Biochemist: The target is an FAD-dependent oxidoreductase from Bacillota: MTDIIIIGGGPAGMTAALYALRAGKKVLILEKENFGGQIADSPRLENYPSIKEISGLDWASNLYEQISDLGAEFELEDVLNIKKEGNIFKVTTNYGIHESKAVIIANGVRHRRINAKNEDKFLGHGVSYCAICDGAFYKDQEVFLVGDGNTAVQYALLLSNYCTKVHVVTLFDKFFADKIIVDRLLAKENITVRHNFNLVELNGDKELKEITFEDTKTKELTAFKTNALFVAIGQIPDNEKFLPLVELDKGYILTDDEMRTKTPGLFAIGDTRKKTVRQLVTALNDASIAALNAVDLMD

The starting minibinder is: SRELSPEGRELLFKIKKFYLKVPIEQAARRNAAAGRPGPLQLTPEQFKALVERVRKFASMLPPELAEEVVRRAVEEFNQ

Modelled complex:
Amino acid sequence: MTDIIIIGGGPAGMTAALYALRAGKKVLILEKENFGGQIADSPRLENYPSIKEISGLDWASNLYEQISDLGAEFELEDVLNIKKEGNIFKVTTNYGIHESKAVIIANGVRHRRINAKNEDKFLGHGVSYCAICDGAFYKDQEVFLVGDGNTAVQYALLLSNYCTKVHVVTLFDKFFADKIIVDRLLAKENITVRHNFNLVELNGDKELKEITFEDTKTKELTAFKTNALFVAIGQIPDNEKFLPLVELDKGYILTDDEMRTKTPGLFAIGDTRKKTVRQLVTALNDASIAALNAVDLMD
Amino acid sequence: SRELSPEGRELLFKIKKFYLKVPIEQAARRNAAAGRPGPLQLTPEQFKALVERVRKFASMLPPELAEEVVRRAVEEFNQ
Repeated sequence: MTDIIIIGGGPAGMTAALYALRAGKKVLILEKENFGGQIADSPRLENYPSIKEISGLDWASNLYEQISDLGAEFELEDVLNIKKEGNIFKVTTNYGIHESKAVIIANGVRHRRINAKNEDKFLGHGVSYCAICDGAFYKDQEVFLVGDGNTAVQYALLLSNYCTKVHVVTLFDKFFADKIIVDRLLAKENITVRHNFNLVELNGDKELKEITFEDTKTKELTAFKTNALFVAIGQIPDNEKFLPLVELDKGYILTDDEMRTKTPGLFAIGDTRKKTVRQLVTALNDASIAALNAVDLMD
Repeated sequence: SRELSPEGRELLFKIKKFYLKVPIEQAARRNAAAGRPGPLQLTPEQFKALVERVRKFASMLPPELAEEVVRRAVEEFNQ
């Protein structure tokens, strides 16, 4: 019988597996799409302490091998729901039912889609959803950024420190971000802003070469040559399937400071839970806490 | 059989390491549970699903190369 089922095979899930396995527990990781998660698509990580730089692929690969060597069990299955019957969780997937004493939800979030032609073709090849991860990679280049919220404005400010020019493009006629950071953005000489444009097409060969916007007022199309597009138009949690065992705030799972949900033995970690800062190291912190608390529950 | 760029080789490595390893191991376990233990032999349905998975990740990969990547991954698993 599995001690702990981990839902999600990204950085948070694999780290939780590491700590549970080191405590001698039997761990099953259920991943819907790709072990490693979105981090594996980052060409370069510079924000993981003690390692100056490493590719996301190598980082994820090292962790995967580490937990595989410790006896982690992996299944590529889509989790449909969770039920708790007594002290046993039943996790239903598209293949069957798995039982465990504890469950750690680590299924991350999805980036909101642009709905532009060729949108997925250039991910990791000129298109990035993480300026903190990838911004320094475009040092001394001109970049485009689409988005209008706090994250988008913060990304523009960060990118302006690396790039010669940051072209910020918004769908509407204004930002939906805190005034103080919008004022900082507008004061930067190397940031330009274009309002009322919708990104409709991306083009290139293996690498991004061109993006096309539609003016939302005139419907005129304008193409720009660029090697770099950053996207910060929001994220979508996917947690309704865990109801009623969890409480959701705008789709994110509510936990206490120890990663516990309202249901004993059910934890949530990383980007899927309600939290202020969503970064690699904060997901790993969540993971270690949740795993050790799950272990304590069994001992 | 054409020469792959360094970027192409990295893509194939990523496909094998993250995108095929678990599904191949899963197929082997499920085949064994269904009375087919021993070296992994994919059913036509399993083979098609794995090729589709490669092409979903690497849509620009020629179809015959995607099939070869799956065959090579199974061969390596069986070694």

Structural biologist: All structures and binding outcomes here are computed predictions, not measurements.

Biochemist: The first candidate is F57K+A58S+L61A, in helix 2 and the following loop, where none of the old residues holds a steady target contact. Does binding improve over the start?

Structural biologist: Yes, predicted binding improves, making this the template, the design that further swaps build on. Binder Lys57 forms a salt bridge with target Asp41, while Ser58 and Ala61 only graze the target. The charge pairing plausibly helps, but no swap is tested alone.

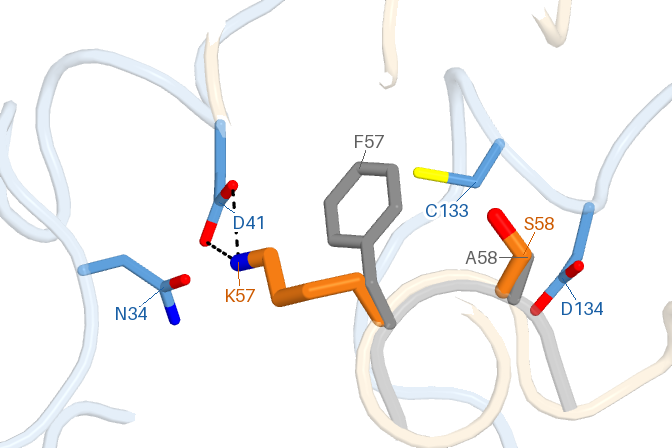
F57K+A58S near target Asp41, Cys133 and Asp134, with old side chains gray, new ones orange and target residues blue. Only one of the repeated predictions is pictured each time, with dashes for its possible hydrogen bonds; the text follows the consensus of the predictions, so the two can differ.

Biochemist: In helix 1, binder Lys16 just brushes target Cys133. Is binding diminished with K16M?

Structural biologist: No, it is predicted to be enhanced, and K16M joins the template. Binder Met16 and Lys57 now both rest against that cysteine. Methionine's flexible, uncharged chain probably suits this nonpolar neighbor better.

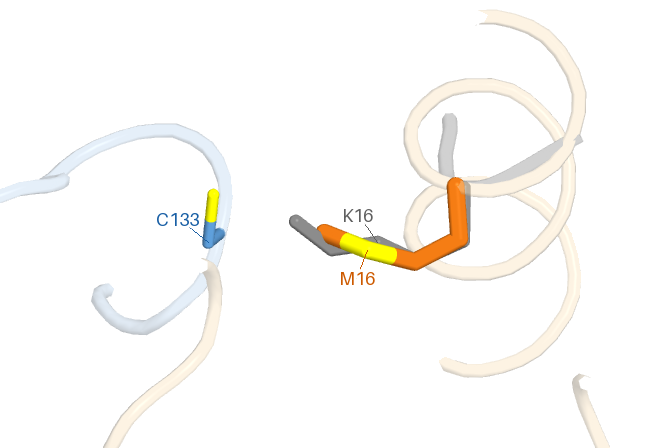
K16M beside target Cys133.

Biochemist: The binder's loop residue Met60 lies against target Gly124, Gly126, Asp134, Phe137 and Tyr138. What happens with M60Q?

Structural biologist: Predicted binding stays level, so the template stands. Glutamine keeps the backbone hydrogen bond to target Asp134 and adds a bond to Tyr138, but leaves the glycines, perhaps an even trade.

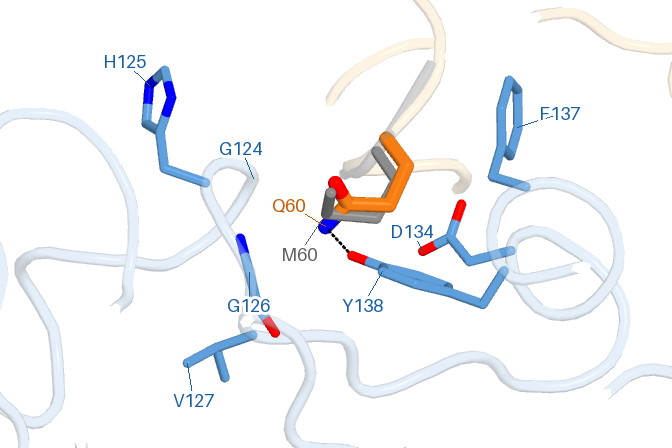
M60Q among target Gly124, Gly126, Asp134, Phe137 and Tyr138.

Biochemist: In helix 1, binder Ile15 touches target Leu57, Ile132 and Cys133, and binder Lys21 meets target Tyr64 and Glu65. In the loop, binder Ser59 hydrogen-bonds to target Val127 and Asp134, and binder Pro62 touches target Phe137. Would I15R+K21Q+S59K+P62S hurt?

Structural biologist: Yes, it is predicted to hurt badly. Binder positions 15 and 16 lose target Cys133. The Glu65 salt bridge, the serine's side-chain hydrogen bonds and the proline's packing also vanish. Any of these losses could contribute.

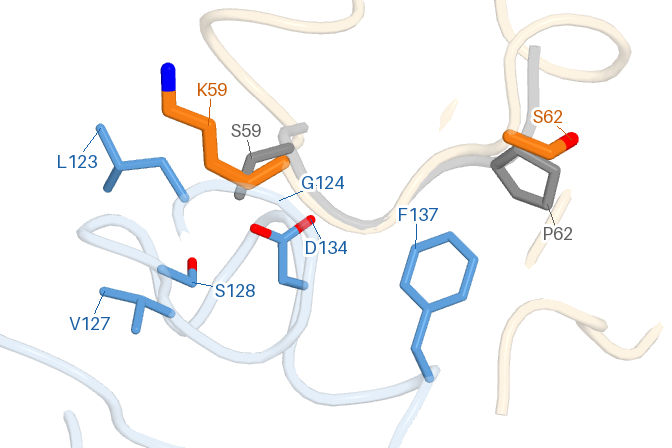
S59K+P62S near target Gly124, Val127, Asp134 and Phe137.

Biochemist: Binder Glu25, in helix 1, hydrogen-bonds to target Tyr64. Is binding worse or better with E25Q?

Structural biologist: Neither; the prediction is unchanged, as is the template. Glutamine makes the same bond, so the charge seems dispensable.

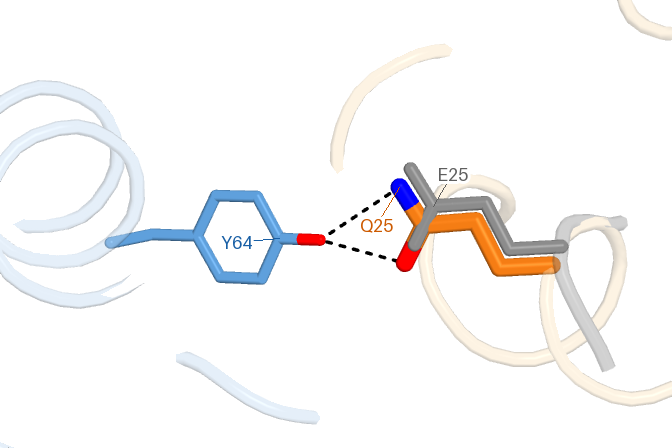
E25Q beside target Tyr64.

Biochemist: Binder Tyr19, in helix 1, touches target Asn34 and Ala40 and hydrogen-bonds to Asp41. Does Y19N give the target a stronger partner?

Structural biologist: No, a predicted equivalent, so it is not adopted. Asparagine exchanges those contacts for a hydrogen bond to target Asn34, and some packing elsewhere along the helix goes. The new bond may compensate.

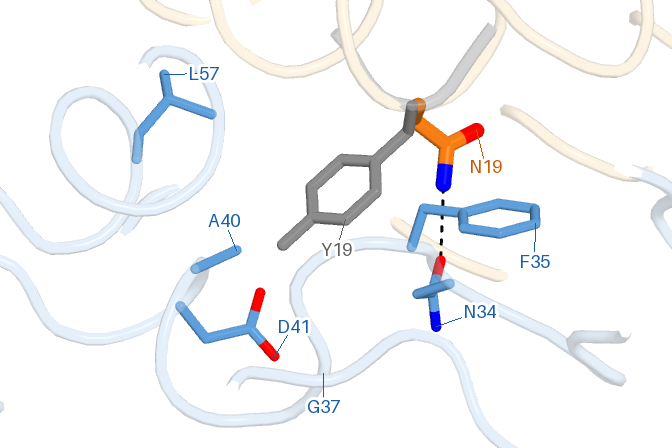
Y19N near target Asn34, Ala40 and Asp41.

Biochemist: Binder Phe18, in helix 1, nestles among target Phe35, Gly36, Leu57, Ala60, Ser61 and Tyr64. Does F18Y+K21M+P62I, which also replaces the partners of target Glu65 and Phe137, improve on the template?

Structural biologist: No, predicted binding declines. Binder Tyr18 hydrogen-bonds to target Phe35's backbone but stops packing against Phe35, Gly36 and Tyr64. Binder Met21 cannot form the salt bridge, and Ile62 makes no lasting contact. Together, the losses probably outweigh the gains.

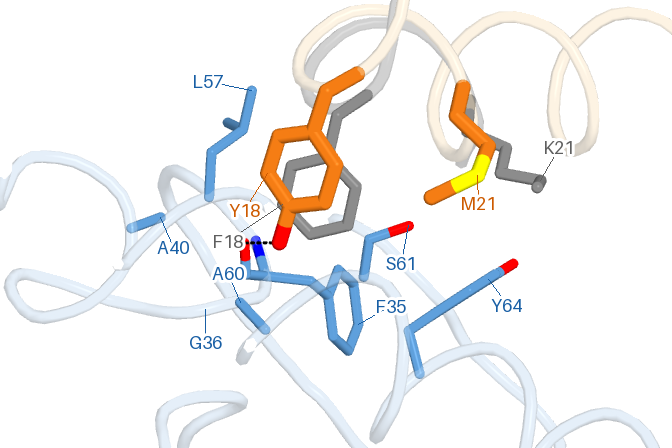
F18Y+K21M near target Phe35, Leu57 and Tyr64.

Biochemist: Binder Lys14, in helix 1, touches target Leu57 and pairs with Asp58; binder Leu65, in helix 3, touches target Phe137. Is binding diminished with K14F+I15V+Y19H+L65V, which also alters partners of target Cys133 and Asp41?

Structural biologist: Yes, modelled binding is diminished. The salt bridge to target Asp58 and hydrogen bond to Asp41 disappear. The shorter valines miss target Cys133 and Phe137, and binder Met16 leaves the cysteine as Leu12 reaches it. Lost pairing and reduced reach may share the blame.

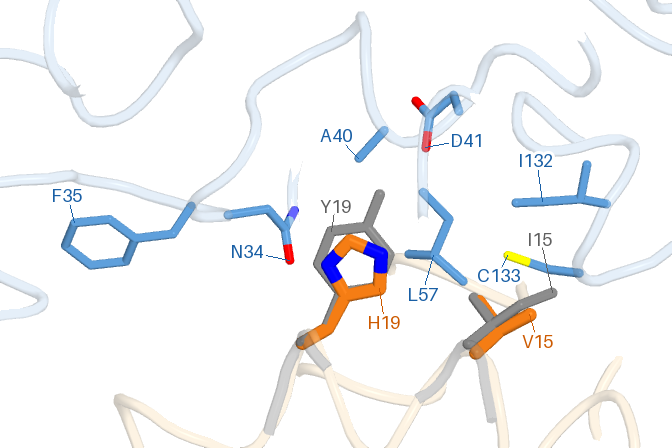
I15V+Y19H near target Asn34, Asp41, Leu57 and Cys133.

Biochemist: Binder Gly8, in helix 1, has no stable target contact. What happens with G8D+Y19N+E25Q+M60Q, which also revisits the partners of target Asn34, Tyr64 and Tyr138?

Structural biologist: Binding is expected to improve, and all four swaps enter the template. Binder Asp8 lies against target Ala136 and Tyr162, hydrogen-bonding to the tyrosine. The other swaps repeat their earlier contacts, and binder Ser58 bonds to target Cys133's backbone. Since those three are individually neutral, the aspartate's new foothold is the likeliest cause, though a joint effect remains possible.

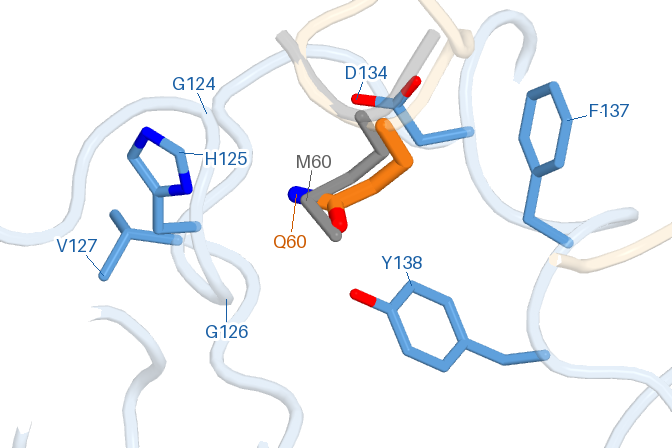
M60Q with target Asp134, Phe137 and Tyr138.

Biochemist: Binder Phe18 sits by target Phe35, binder Lys57 pairs with target Asp41, and binder Ala61 skims target Asp134 and Phe137. Would F18Y+K57R+A61Y hurt?

Structural biologist: Yes, it is predicted to hurt. Arginine keeps the salt bridge, binder Tyr18 again bonds to target Phe35, and binder Tyr61 meets target Phe137. However, binder Ser59 and Gln60 lose their hydrogen bonds to target Asp134. Added bulk may displace the loop, but no single swap can be blamed.

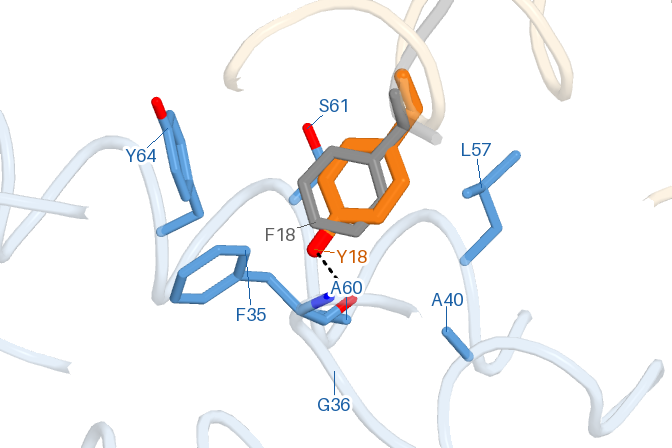
F18Y among target Phe35, Leu57, Ala60 and Tyr64.

Biochemist: Arg2, in the binder's opening loop, only grazes target Phe137 and Gln141. Is binding worse or better with R2V?

Structural biologist: Neither, by prediction, so the template stays. Valine settles against target Phe137, but this contact apparently adds little.

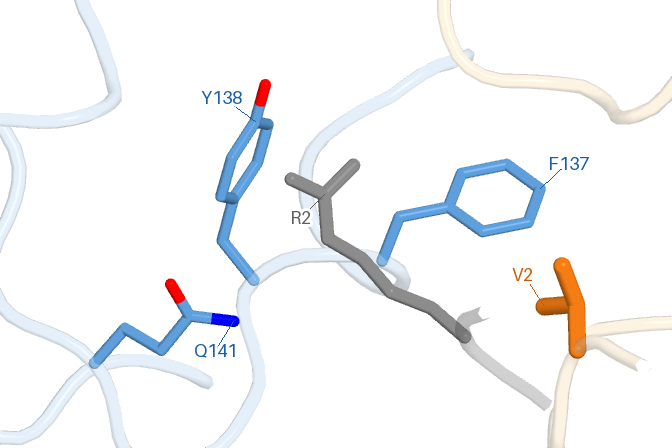
R2V near target Phe137 and Gln141.

Biochemist: At that same lightly touching arginine, does R2K make a stronger partner?

Structural biologist: No, an equivalent one in the predictions. Lysine merely brushes target Phe137. Taken with valine, that suggests a tolerant position, and the arginine remains.

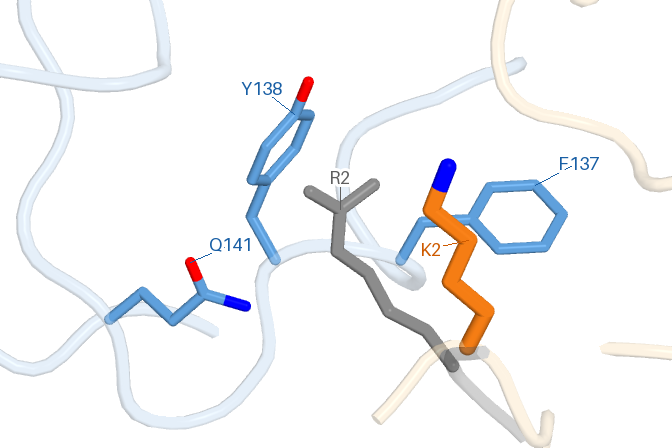
R2K near target Phe137 and Gln141.

Biochemist: Binder Leu11, in helix 1, skims target Tyr162. Binder Ser58 and Ser59 hydrogen-bond to target Asp134 and to the backbones of Cys133 and Val127, respectively, while binder Pro62 touches target Phe137. Does L11D+S58A+S59T+P62S improve binding?

Structural biologist: No, computed binding is on a par, and the template holds. Binder Asp11, Ala58 and Ser62 make little or no contact, but Thr59 keeps the bonds to target Asp134 and touches Gly124. Retaining a hydroxyl may help, though the contacts don't fully explain why the losses cost so little.

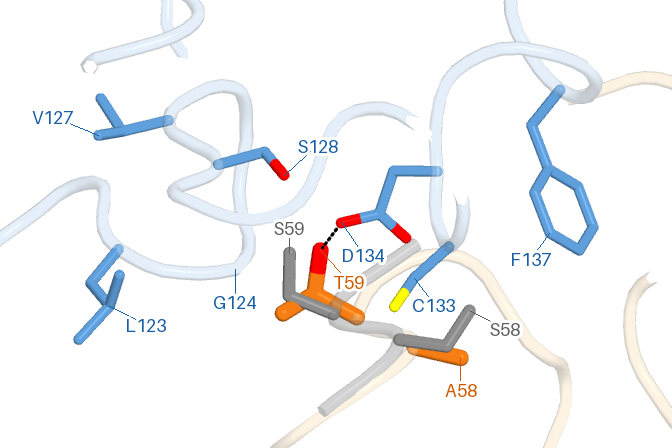
S58A+S59T near target Gly124, Val127, Cys133 and Asp134.

Biochemist: Binder Gln26, in helix 1, hydrogen-bonds to target Glu75 and the Leu76 backbone. Is binding diminished with Q26I?

Structural biologist: No, it is predicted to be undiminished, though no better, so glutamine stays. Isoleucine lies against both residues, and nonpolar packing may make up for the lost bonds.

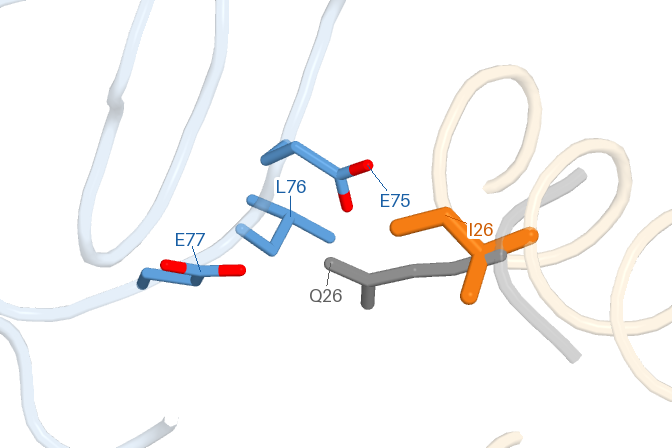
Q26I beside target Glu75 and Leu76.

Biochemist: In helix 1, binder Leu12 touches target Cys133, while binder Lys14 and Lys21 pair with target Asp58 and Glu65. What happens with L12A+K14A+K21R?

Structural biologist: Predicted binding deteriorates sharply. Arginine preserves the lysine's contacts, but the alanines give up the packing with target Cys133 and the Asp58 salt bridge, and scarcely reach Leu57. Binder Leu65 also leaves target Phe137. The truncations are plausible causes, although neither is isolated.

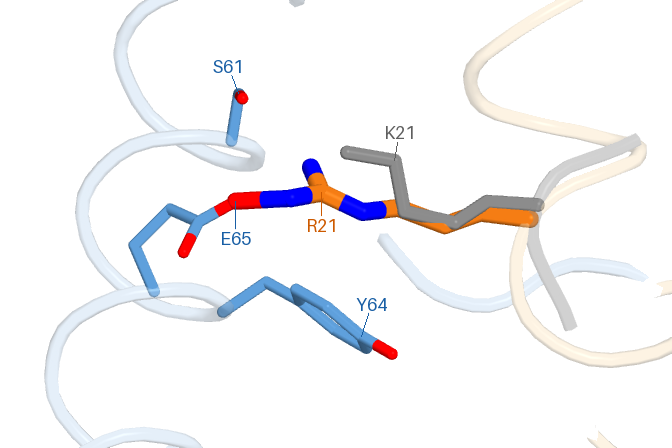
K21R near target Ser61, Tyr64 and Glu65.

Biochemist: Which design is best overall?

Structural biologist: The template carrying G8D+K16M+Y19N+E25Q+F57K+A58S+M60Q+L61A, predicted to bind far better than the start: SRELSPEDRELLFKIMKFNLKVPIQQAARRNAAAGRPGPLQLTPEQFKALVERVRKKSSQAPPELAEEVVRRAVEEFNQ

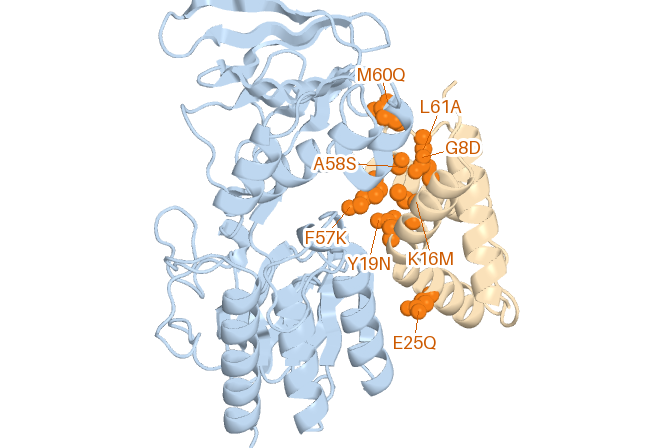
The whole final complex, with the target pale blue, the binder pale orange and side chains that differ from the start as orange spheres.

Biochemist: What does this target want from a binder?

Structural biologist: The predictions favor a nonpolar face on helix 1. Binder Leu12, Ile15 and Met16 gather around target Cys133, and binder Phe18 and Val22 meet target Phe35 and Tyr64. Around that face, they favor positive side chains at binder positions 14, 21 and 57, opposite target Asp58, Glu65 and Asp41, respectively. They also favor a hydrogen-bonding aspartate at binder position 8 for target Tyr162, and a small hydroxyl side chain at binder position 59 for target Asp134.

Binder positions 2, 19, 25, 26 and 60 tolerate the single swaps tried. The combinations to avoid shorten the nonpolar side chains, remove the salt bridges or break the loop's hydrogen bonds to target Asp134. Both candidates with tyrosine at binder position 18 also fare worse. These cautions come from grouped swaps, so each position's share remains an inference.